The binder covers a face of the target made of β-strands, the loops beside them and the edge of a helix near the C-terminus. The target is a STAS/SEC14 domain-containing protein from Cytophagales, possibly shown here as a single domain, and the binder is a 118-residue nanobody. Every structure and binding outcome below is computed; none comes from experiment.

Target sequence: MTKELINPFGRVYLSIKEDSQNRLIYVNWMGYLTEENVKTGAKAYTQALADAGYNCVLNDTRLIIGSWDHSMDWVINEWAPSAAKAGLKRFAMLANPESFGESSASTFLNQLKSFEAKSFDNLETAKKWLAAYSTVK

Starting nanobody: QVQLVESGGGLVRPGGSLRLSCAASGSIFSDLSVGWYRQAPGKQRELVARITSSGTTYYADSVKGRFTISRDNAKNAVYLQMNSLKPEDTAVYYCNAQDFYYDLREYWGQGTQVTVSS

A model of the two together, with the target as the first chain:
């Protein structure tokens, strides 16, 4: 399963893939993100996680331009508890060092209480960390 | 890896119609988001229409209601039906296919000329 979400200008801002080989939902954010983009995207991939019966998300933020701090309260207080109820157990965040996206990721990880989450700057280390948890069914 | 070939361009009078085709080689076409871009002389390339891998469509305001994008994954093809053509639609039209998973893989066709002239 794959899905792309587009903004009103026709540009893809989020891609969602069910990665059956690694039993995770892979998401890739890109460009400038509005609050509406974050809410719509997070709900969509949380549904994909629940539908797949997986417990791991690889959240790729390396292509985000600017910060996503505008959505922090909603992500922490509304999305994260609902994602945990949907089965999310481990959440790996990919971020570029020295980026605004990394700053947002650090803020998120410091406040998060709903599930285990960790930041990575390397795809393979993120996948390895998630593989230690992944439920085989 | 993916090769894109556009066809269907040509010369047409104002008010006429053309159907552009973008045929792909390669096994991953169904996972790709496909966009039609156009570039008029002296102008920057602009997105005209997009169809995502899941079938969601986008149209630029300048073509909305006149152009229709569609895809046939069994044929590895995407089509742009262009109706009510205007001189302002004159451009080279390019097919773009993009993979947004793990890395960005982007493919461009060679372009096809559309000329709308009386």
């Amino acid at each position: 399963m794959t899905k792309e979400l587009i903004n009103p200008f026709g540009r893809v801002y989020l891609s969602i893939k069910e990665d059956s080989q690694n039993r995770l939902i892979y998401v890739n954010w890109m460009g400038y993100l509005t609050e509406e983009n974050v809410k719509t995207g997070a709900k969509a991939y949380t549904q994909a996680l629940a539908d797949a019966g997986y417990n791991c998300v690889l959240n790729d933020t390396r292509l985000i331009i600017g910060s996503w701090d505008h959505s922090m309260d909603w992500v922490i207080n509304e999305w994260a508890p609902s994602a945990a109820k949907a089965g999310l157990k481990r959440f790996a965040m990919l971020a570029n060092p020295e980026s605004f996206g990394e700053s947002s990721a650090s803020t998120f990880l410091n406040q998060l209480k709903s599930f285990e989450a960790k930041s990575f700057d390397n795809l393979e280390t993120a996948k390895k960390w998630l593989a230690a948890y992944s439920t085989v069914k | 890896q993916v090769q894109l070939v556009e066809s269907g361009g040509g010369l047409v009078r104002p008010g006429g119609s053309l159907r552009l085709s973008c045929a792909a080689s390669g096994s991953i076409f169904s996972d790709l988001s496909v966009g039609w871009y156009r570039q008029a002389p002296g102008k920057q390339r602009e997105l005209v229409a997009r169809i995502t891998s899941s079938g969601t469509t986008y149209y630029a305001d300048s073509v909305k209601g006149r152009f229709t994008i569609s895809r046939d994954n069994a044929k590895n093809a995407v089509y742009l039906q262009m109706n009510s053509l205007k001189p302002e639609d004159t451009a080279v039209y390019y097919c773009n296919a993009q993979d947004f998973y793990y890395d960005l893989r982007e493919y461009w066709g060679q372009g096809t000329q559309v000329t709308v002239s009386s």

Residues are numbered sequentially along each chain, not by an antibody scheme. At the start, the binder's CDR2 lies along the target's N-terminal strand, from Thr2 to Ile6, and reaches the loop carrying Phe9 and Gly10. CDR3 spreads across target Val12, Ser15, Tyr26, Asn28 and Met30, out to Leu63 and Leu123. Each variant is built on the current lead and compared with it, beginning with this design.

## Position 58 in CDR2

Tyr58→Ser ranks far worse, and the starting design remains the lead. The tyrosine ring rests against target Phe9 and Gly10, whereas with serine the model cannot place the binder reliably. A glycine leaves its backbone exposed for a flat ring to lie on, and serine is probably too small to cover that surface.

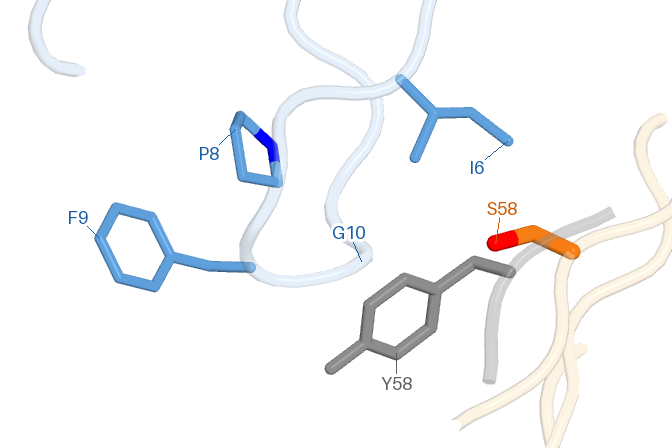
Tyr58→Ser beside target Phe9 and Gly10, with the old side chain gray, the new one orange and target residues blue. In every panel, a dashed line is a polar contact in that particular model; the text goes by what most predictions agree on, which may be fewer bonds.

## Positions 50 and 53

Arg50→Tyr/Ser53→Trp is strongly disfavored by the calculation. In the lead's CDR2, Arg50 hydrogen-bonds to the backbone of target Gly10, and Ser53 to Thr2 and Glu4. The variant has no dependable binding mode. Losing arginine's reach or crowding the strand with tryptophan could each be responsible.

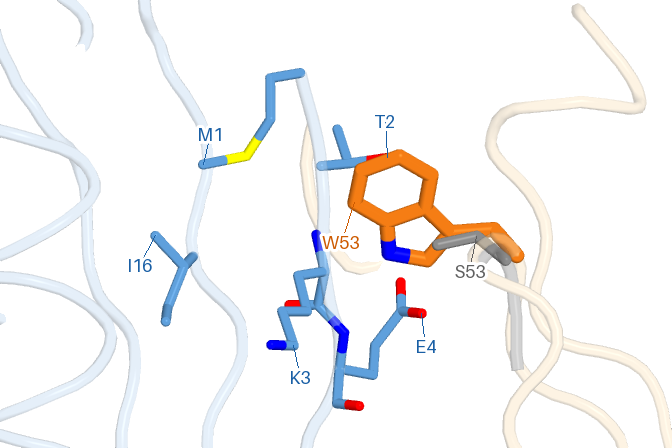
Ser53→Trp near target Thr2, Lys3 and Glu4, with the variant laid onto the earlier pose.

## Positions 31 and 33

With Asp31→Ser/Ser33→Ala, predicted affinity falls sharply. These CDR1 residues only graze the target, Asp31 at Thr2 and Glu4, and Ser33 at Glu4 and Val12. Such light contacts do not explain why the model no longer settles on a pose.

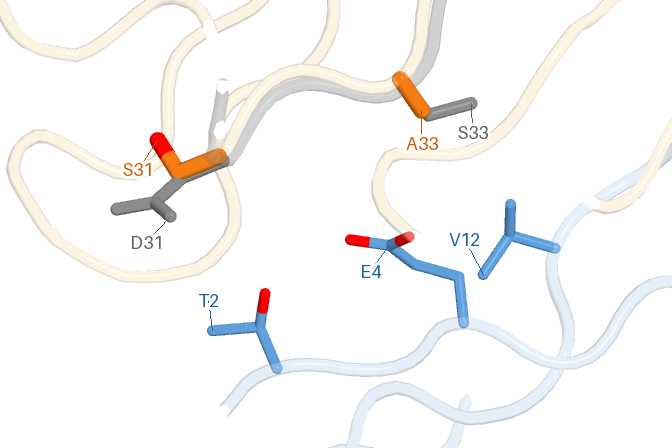
Asp31→Ser/Ser33→Ala laid onto the earlier pose, near target Thr2, Glu4 and Val12.

## Positions 54 and 58

Ser54→Asp/Tyr58→Phe ranks better and becomes the current lead. Phe58 covers target Phe9 and Gly10 as tyrosine did. Where Ser54 skimmed the first strand, Asp54 lies against target Lys3, a plausible charge match, though it also approaches the like-charged Glu4. Binder Asp31 gains a hydrogen bond to Thr2 and Ser33 settles against Glu4, while Ser53 loses a bond to Thr2 and some CDR3 contacts shift. This variant alone cannot assign the gain to either mutation.

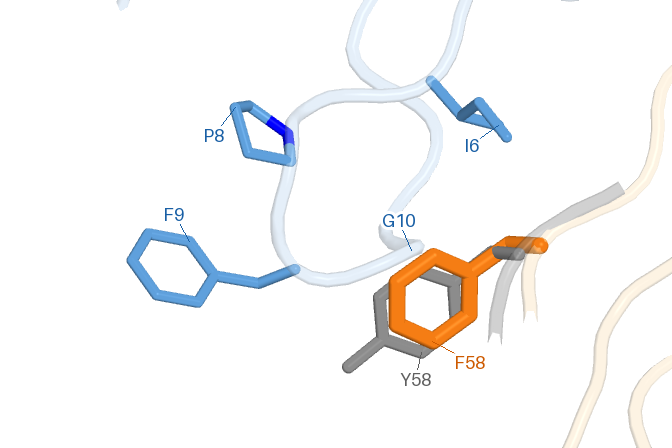
Tyr58→Phe beside target Ile6, Pro8, Phe9 and Gly10.

## Position 98 in CDR3

Gln98→Glu strengthens predicted binding and is carried forward. The glutamine has no consistent contact, and the glutamate merely brushes target Val12. The added charge might affect the loop's shape or longer-range electrostatics, but the contacts offer no clear reason.

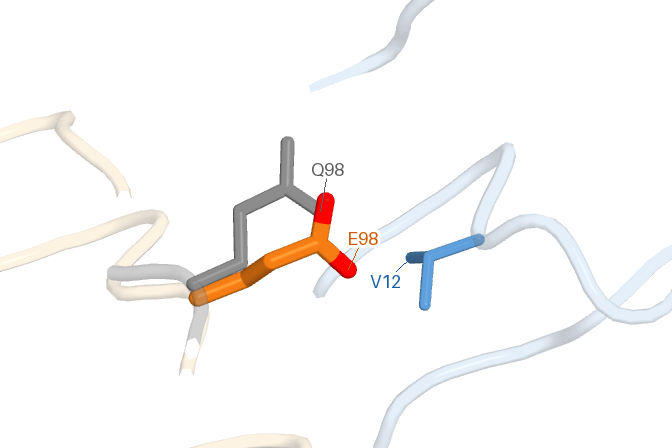
Gln98→Glu near target Val12.

## Positions 53 and 98

Ser53→Asn/Glu98→Val is much less likely to bind, by the model. Ser53 hydrogen-bonds to the backbone of target Thr2 and, through both side chain and backbone, to Glu4. Asn53 keeps only the Thr2 link, and binder Asp31 and Asp54 lose their contacts with that strand. Val98 drops the negative charge and sits loosely by Glu4. Binder Tyr102 picks up contacts with Asp19, Tyr26 and Leu123, evidently too little to compensate. A loosened grip on the strand is a plausible cause, but the two mutations are not separated.

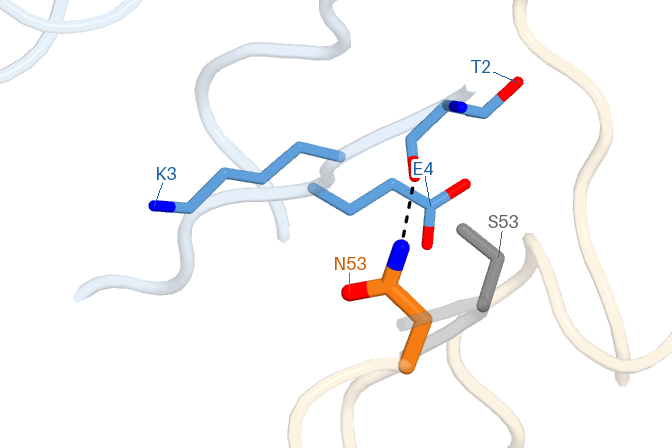
Ser53→Asn beside target Thr2, Lys3 and Glu4.

## Position 33 in CDR1

Predicted binding is far weaker with Ser33→Arg. The serine sits against target Glu4, so arginine might seem to offer a salt bridge, yet no credible complex emerges. The likeliest reading is that the long side chain does not fit here, whatever its charge.

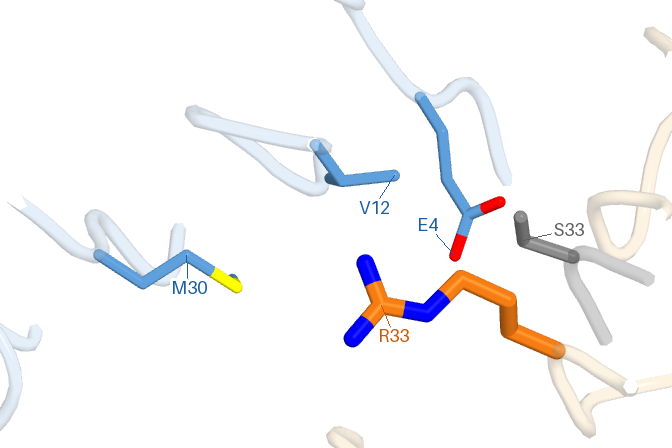
Ser33→Arg near target Glu4, Val12 and Met30.

## Another pair at 54 and 58

The calculation heavily disfavors Asp54→Leu/Phe58→Ala and leaves the binder's placement uncertain. Leucine removes the negative charge beside target Lys3, and alanine removes the ring from Phe9 and Gly10. The latter echoes the serine result at 58, though Leu54 may also contribute.

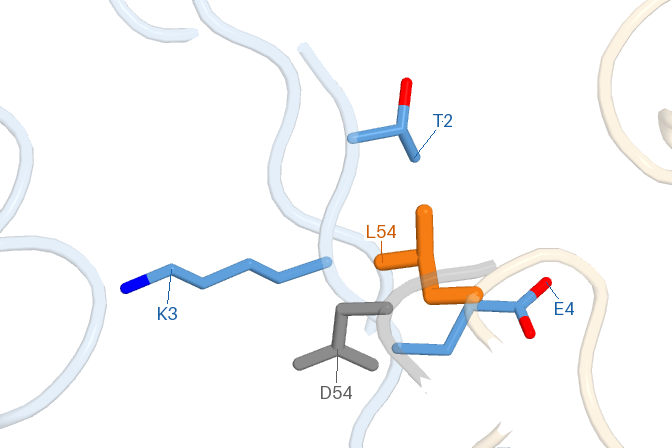
Asp54→Leu beside target Thr2, Lys3 and Glu4.

## Positions 58 and 98

Phe58→Ser/Glu98→Leu ranks far below the current lead, with no well-defined pose. The ring on target Phe9 and Gly10 is gone, as is the acid near Val12. Serine at 58 was very costly by itself in the starting design, so this says little about Leu98.

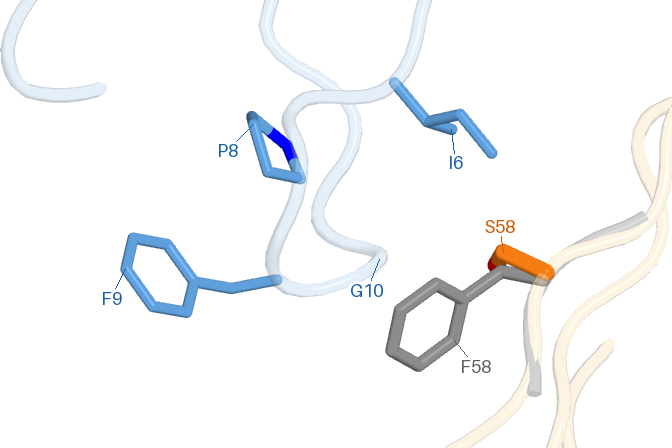
Phe58→Ser near target Phe9 and Gly10, with the variant laid onto the earlier pose.

## Position 103 in CDR3

Predicted affinity rises with Asp103→Gly, which joins the lead. The aspartate has no lasting contact, but the glycine backbone hydrogen-bonds to target Tyr26 and Asn28. Next door, binder Tyr102 recovers hydrogen bonds to Asp19 and Tyr26 and rests on the Tyr26 ring, while Asp31 loses its bond to Thr2. Having no side chain and more backbone freedom, glycine probably lets the loop lie closer to the sheet.

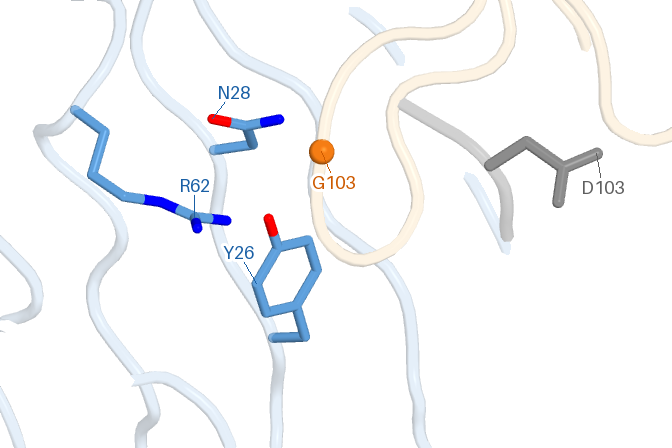
Asp103→Gly near target Tyr26, Asn28 and Arg62, with the old binder laid onto the new pose.

## Position 32 in CDR1

Leu32→His leaves predicted binding about the same and is not kept. Leucine has only a glancing contact with target Glu4, and histidine makes no regular contact, although binder Asp31 regains its bond to Thr2. This side chain seems to contribute little to the interface.

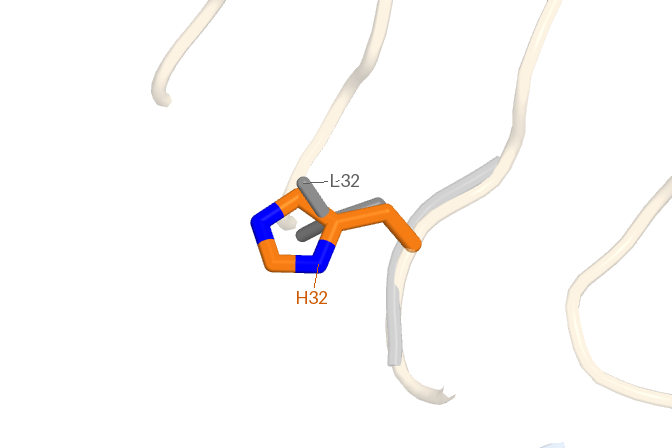
Leu32→His, with no target residue close enough to be drawn.

## Positions 102 and 103

Tyr102→Gln/Gly103→Leu brings a large drop in predicted affinity. Tyr102 hydrogen-bonds to target Asp19 and lies against Tyr26, Leu123 and Lys127. Gln102 keeps the Leu123 contact and makes backbone bonds to Tyr26 and Arg62, but gives up the Asp19 bond and the ring packing. Leu103 leans on Arg62 and Leu63 in place of glycine's bonds to Tyr26 and Asn28. Binder Tyr101 trades contact with Asp19 for a bond to Lys127. The new contacts apparently cannot replace the close fit to the sheet, and either mutation could be the main cause.

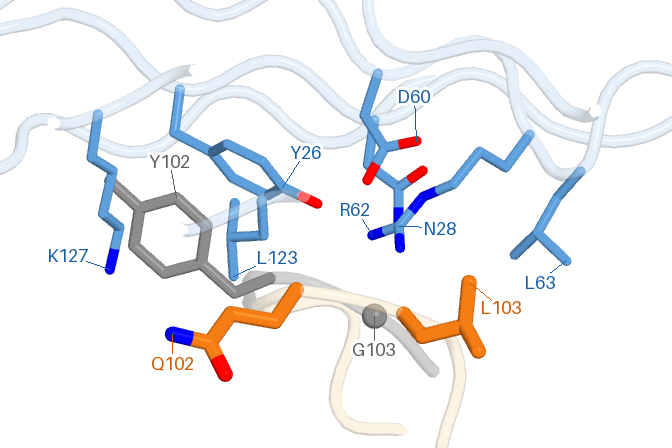
Tyr102→Gln/Gly103→Leu among target Tyr26, Asn28, Arg62, Leu63, Leu123 and Lys127.

## Asparagine at 58

Phe58→Asn ranks worse. Asparagine touches target Ile6 and Gly10 and adds a hydrogen bond to the Gly10 backbone, but loses the ring's contact with Phe9. The polar bond appears to be worth less than the aromatic packing it replaces.

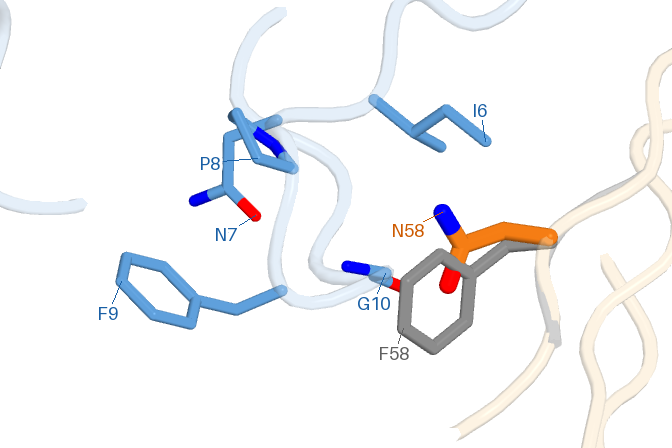
Phe58→Asn beside target Ile6, Phe9 and Gly10.

## Glutamine at 58

Phe58→Gln makes predicted binding much weaker. The longer amide reaches target Ile6, Pro8 and Gly10 and hydrogen-bonds to the Pro8 backbone, again leaving Phe9 uncovered. The contacts do not show why it fares worse than asparagine, but both results point to a need for the ring.

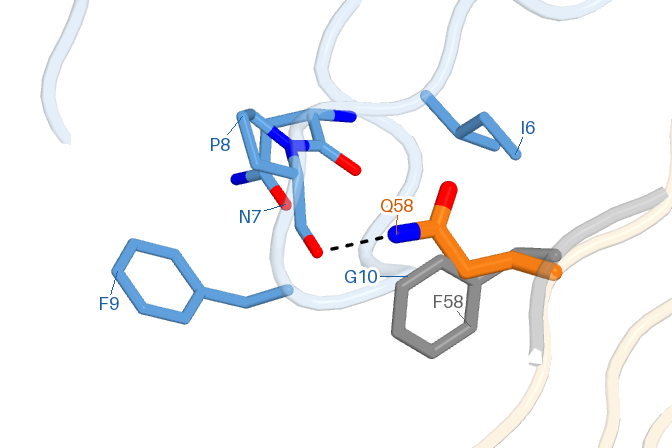
Phe58→Gln beside target Ile6, Pro8, Phe9 and Gly10.

## Tyrosine at 58

Phe58→Tyr ranks level with the current lead, which keeps phenylalanine. Both rings lie on target Phe9 and Gly10, so the hydroxyl seems immaterial. This suggests that Asp54 supplied the earlier gain from Ser54→Asp/Tyr58→Phe, although the background has changed since then.

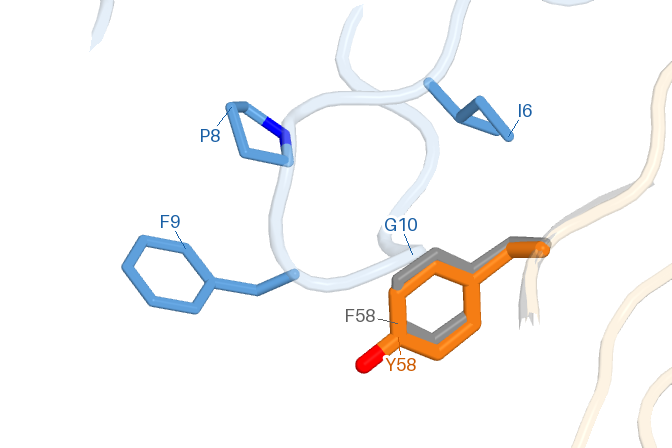
Phe58→Tyr beside target Phe9 and Gly10.

## Positions 58 and 100

The calculation shows no real preference between Phe58→Tyr/Phe100→Leu and the lead, which stays unchanged. Tyr58 keeps the usual contacts and is neutral alone, so leucine looks tolerated at 100. Like Phe100, it sits on target Val12, Ser15 and Met30 and bonds to Asn28 through its backbone. It exchanges packing on Glu4 for packing on Asn28, and binder Leu104 now reaches Met30. This patch seems to accept nonpolar bulk without requiring a ring.

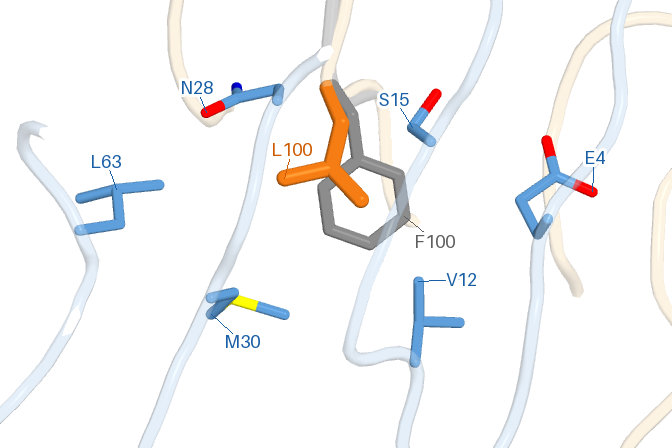
Phe100→Leu among target Glu4, Val12, Ser15, Asn28, Met30 and Leu63.

## Positions 54 and 100

By the model, Asp54→His/Phe100→Gln is far less likely to bind, and no convincing pose is found. Histidine removes the acid beside target Lys3, while glutamine puts a polar amide where phenylalanine covered Val12 and Met30. Both changes could plausibly hurt, and neither is tested alone.

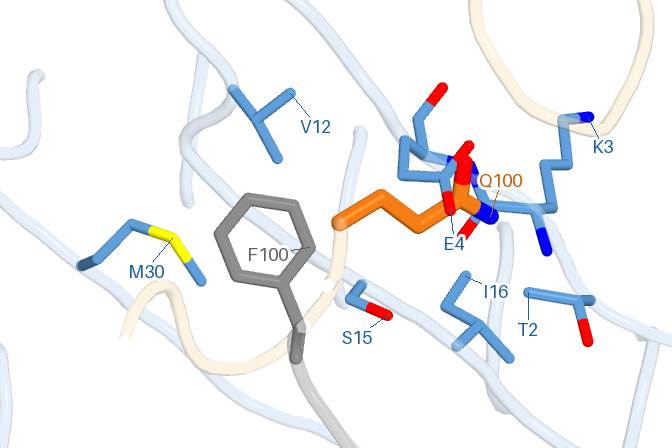
Phe100→Gln near target Val12, Ser15 and Met30, with the variant laid onto the earlier pose.

## The resulting design

The best design carries Ser54→Asp/Tyr58→Phe/Gln98→Glu/Asp103→Gly. It ranks far better than the start, and its interface is predicted with confidence. That interface also includes a salt bridge from binder Asp31 to target Lys17.

Final nanobody: QVQLVESGGGLVRPGGSLRLSCAASGSIFSDLSVGWYRQAPGKQRELVARITSDGTTFYADSVKGRFTISRDNAKNAVYLQMNSLKPEDTAVYYCNAEDFYYGLREYWGQGTQVTVSS

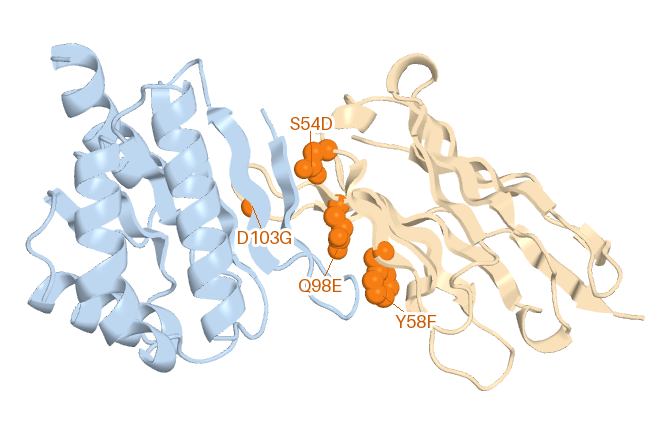
The whole final complex, with the target pale blue, the binder pale orange and side chains that differ from the start as orange spheres.

## What the target wants

The clearest preference in the predictions is for an aromatic ring at binder position 58, lying on target Phe9 and Gly10. Phenylalanine and tyrosine serve equally, while small residues and amides are disfavored even when the amides add a hydrogen bond.

Along the target's first strand, the predictions favor short polar side chains: Ser53 bonding to Thr2 and Glu4, Ser33 beside Glu4, and probably Asp54 by Lys3. Arginine at 33 is one to avoid. Binder Arg50, which bonds to the Gly10 backbone, and Asp31 are prudent to keep, though each was changed only as part of a pair.

In CDR3, the calculations favor a hydrophobic residue at 100, phenylalanine or leucine, over target Val12 and Met30. They also favor glycine at 103, whose backbone meets Tyr26 and Asn28, and glutamate at 98, for reasons the contacts leave open. Binder Tyr101 and Tyr102 cover target Asp19 and Tyr26, and Leu104 rests on Leu63, but their individual contributions are untested. Overall, the model favors keeping the nonpolar patches covered and avoiding added bulk where the binder's backbone lies close to the target's strands.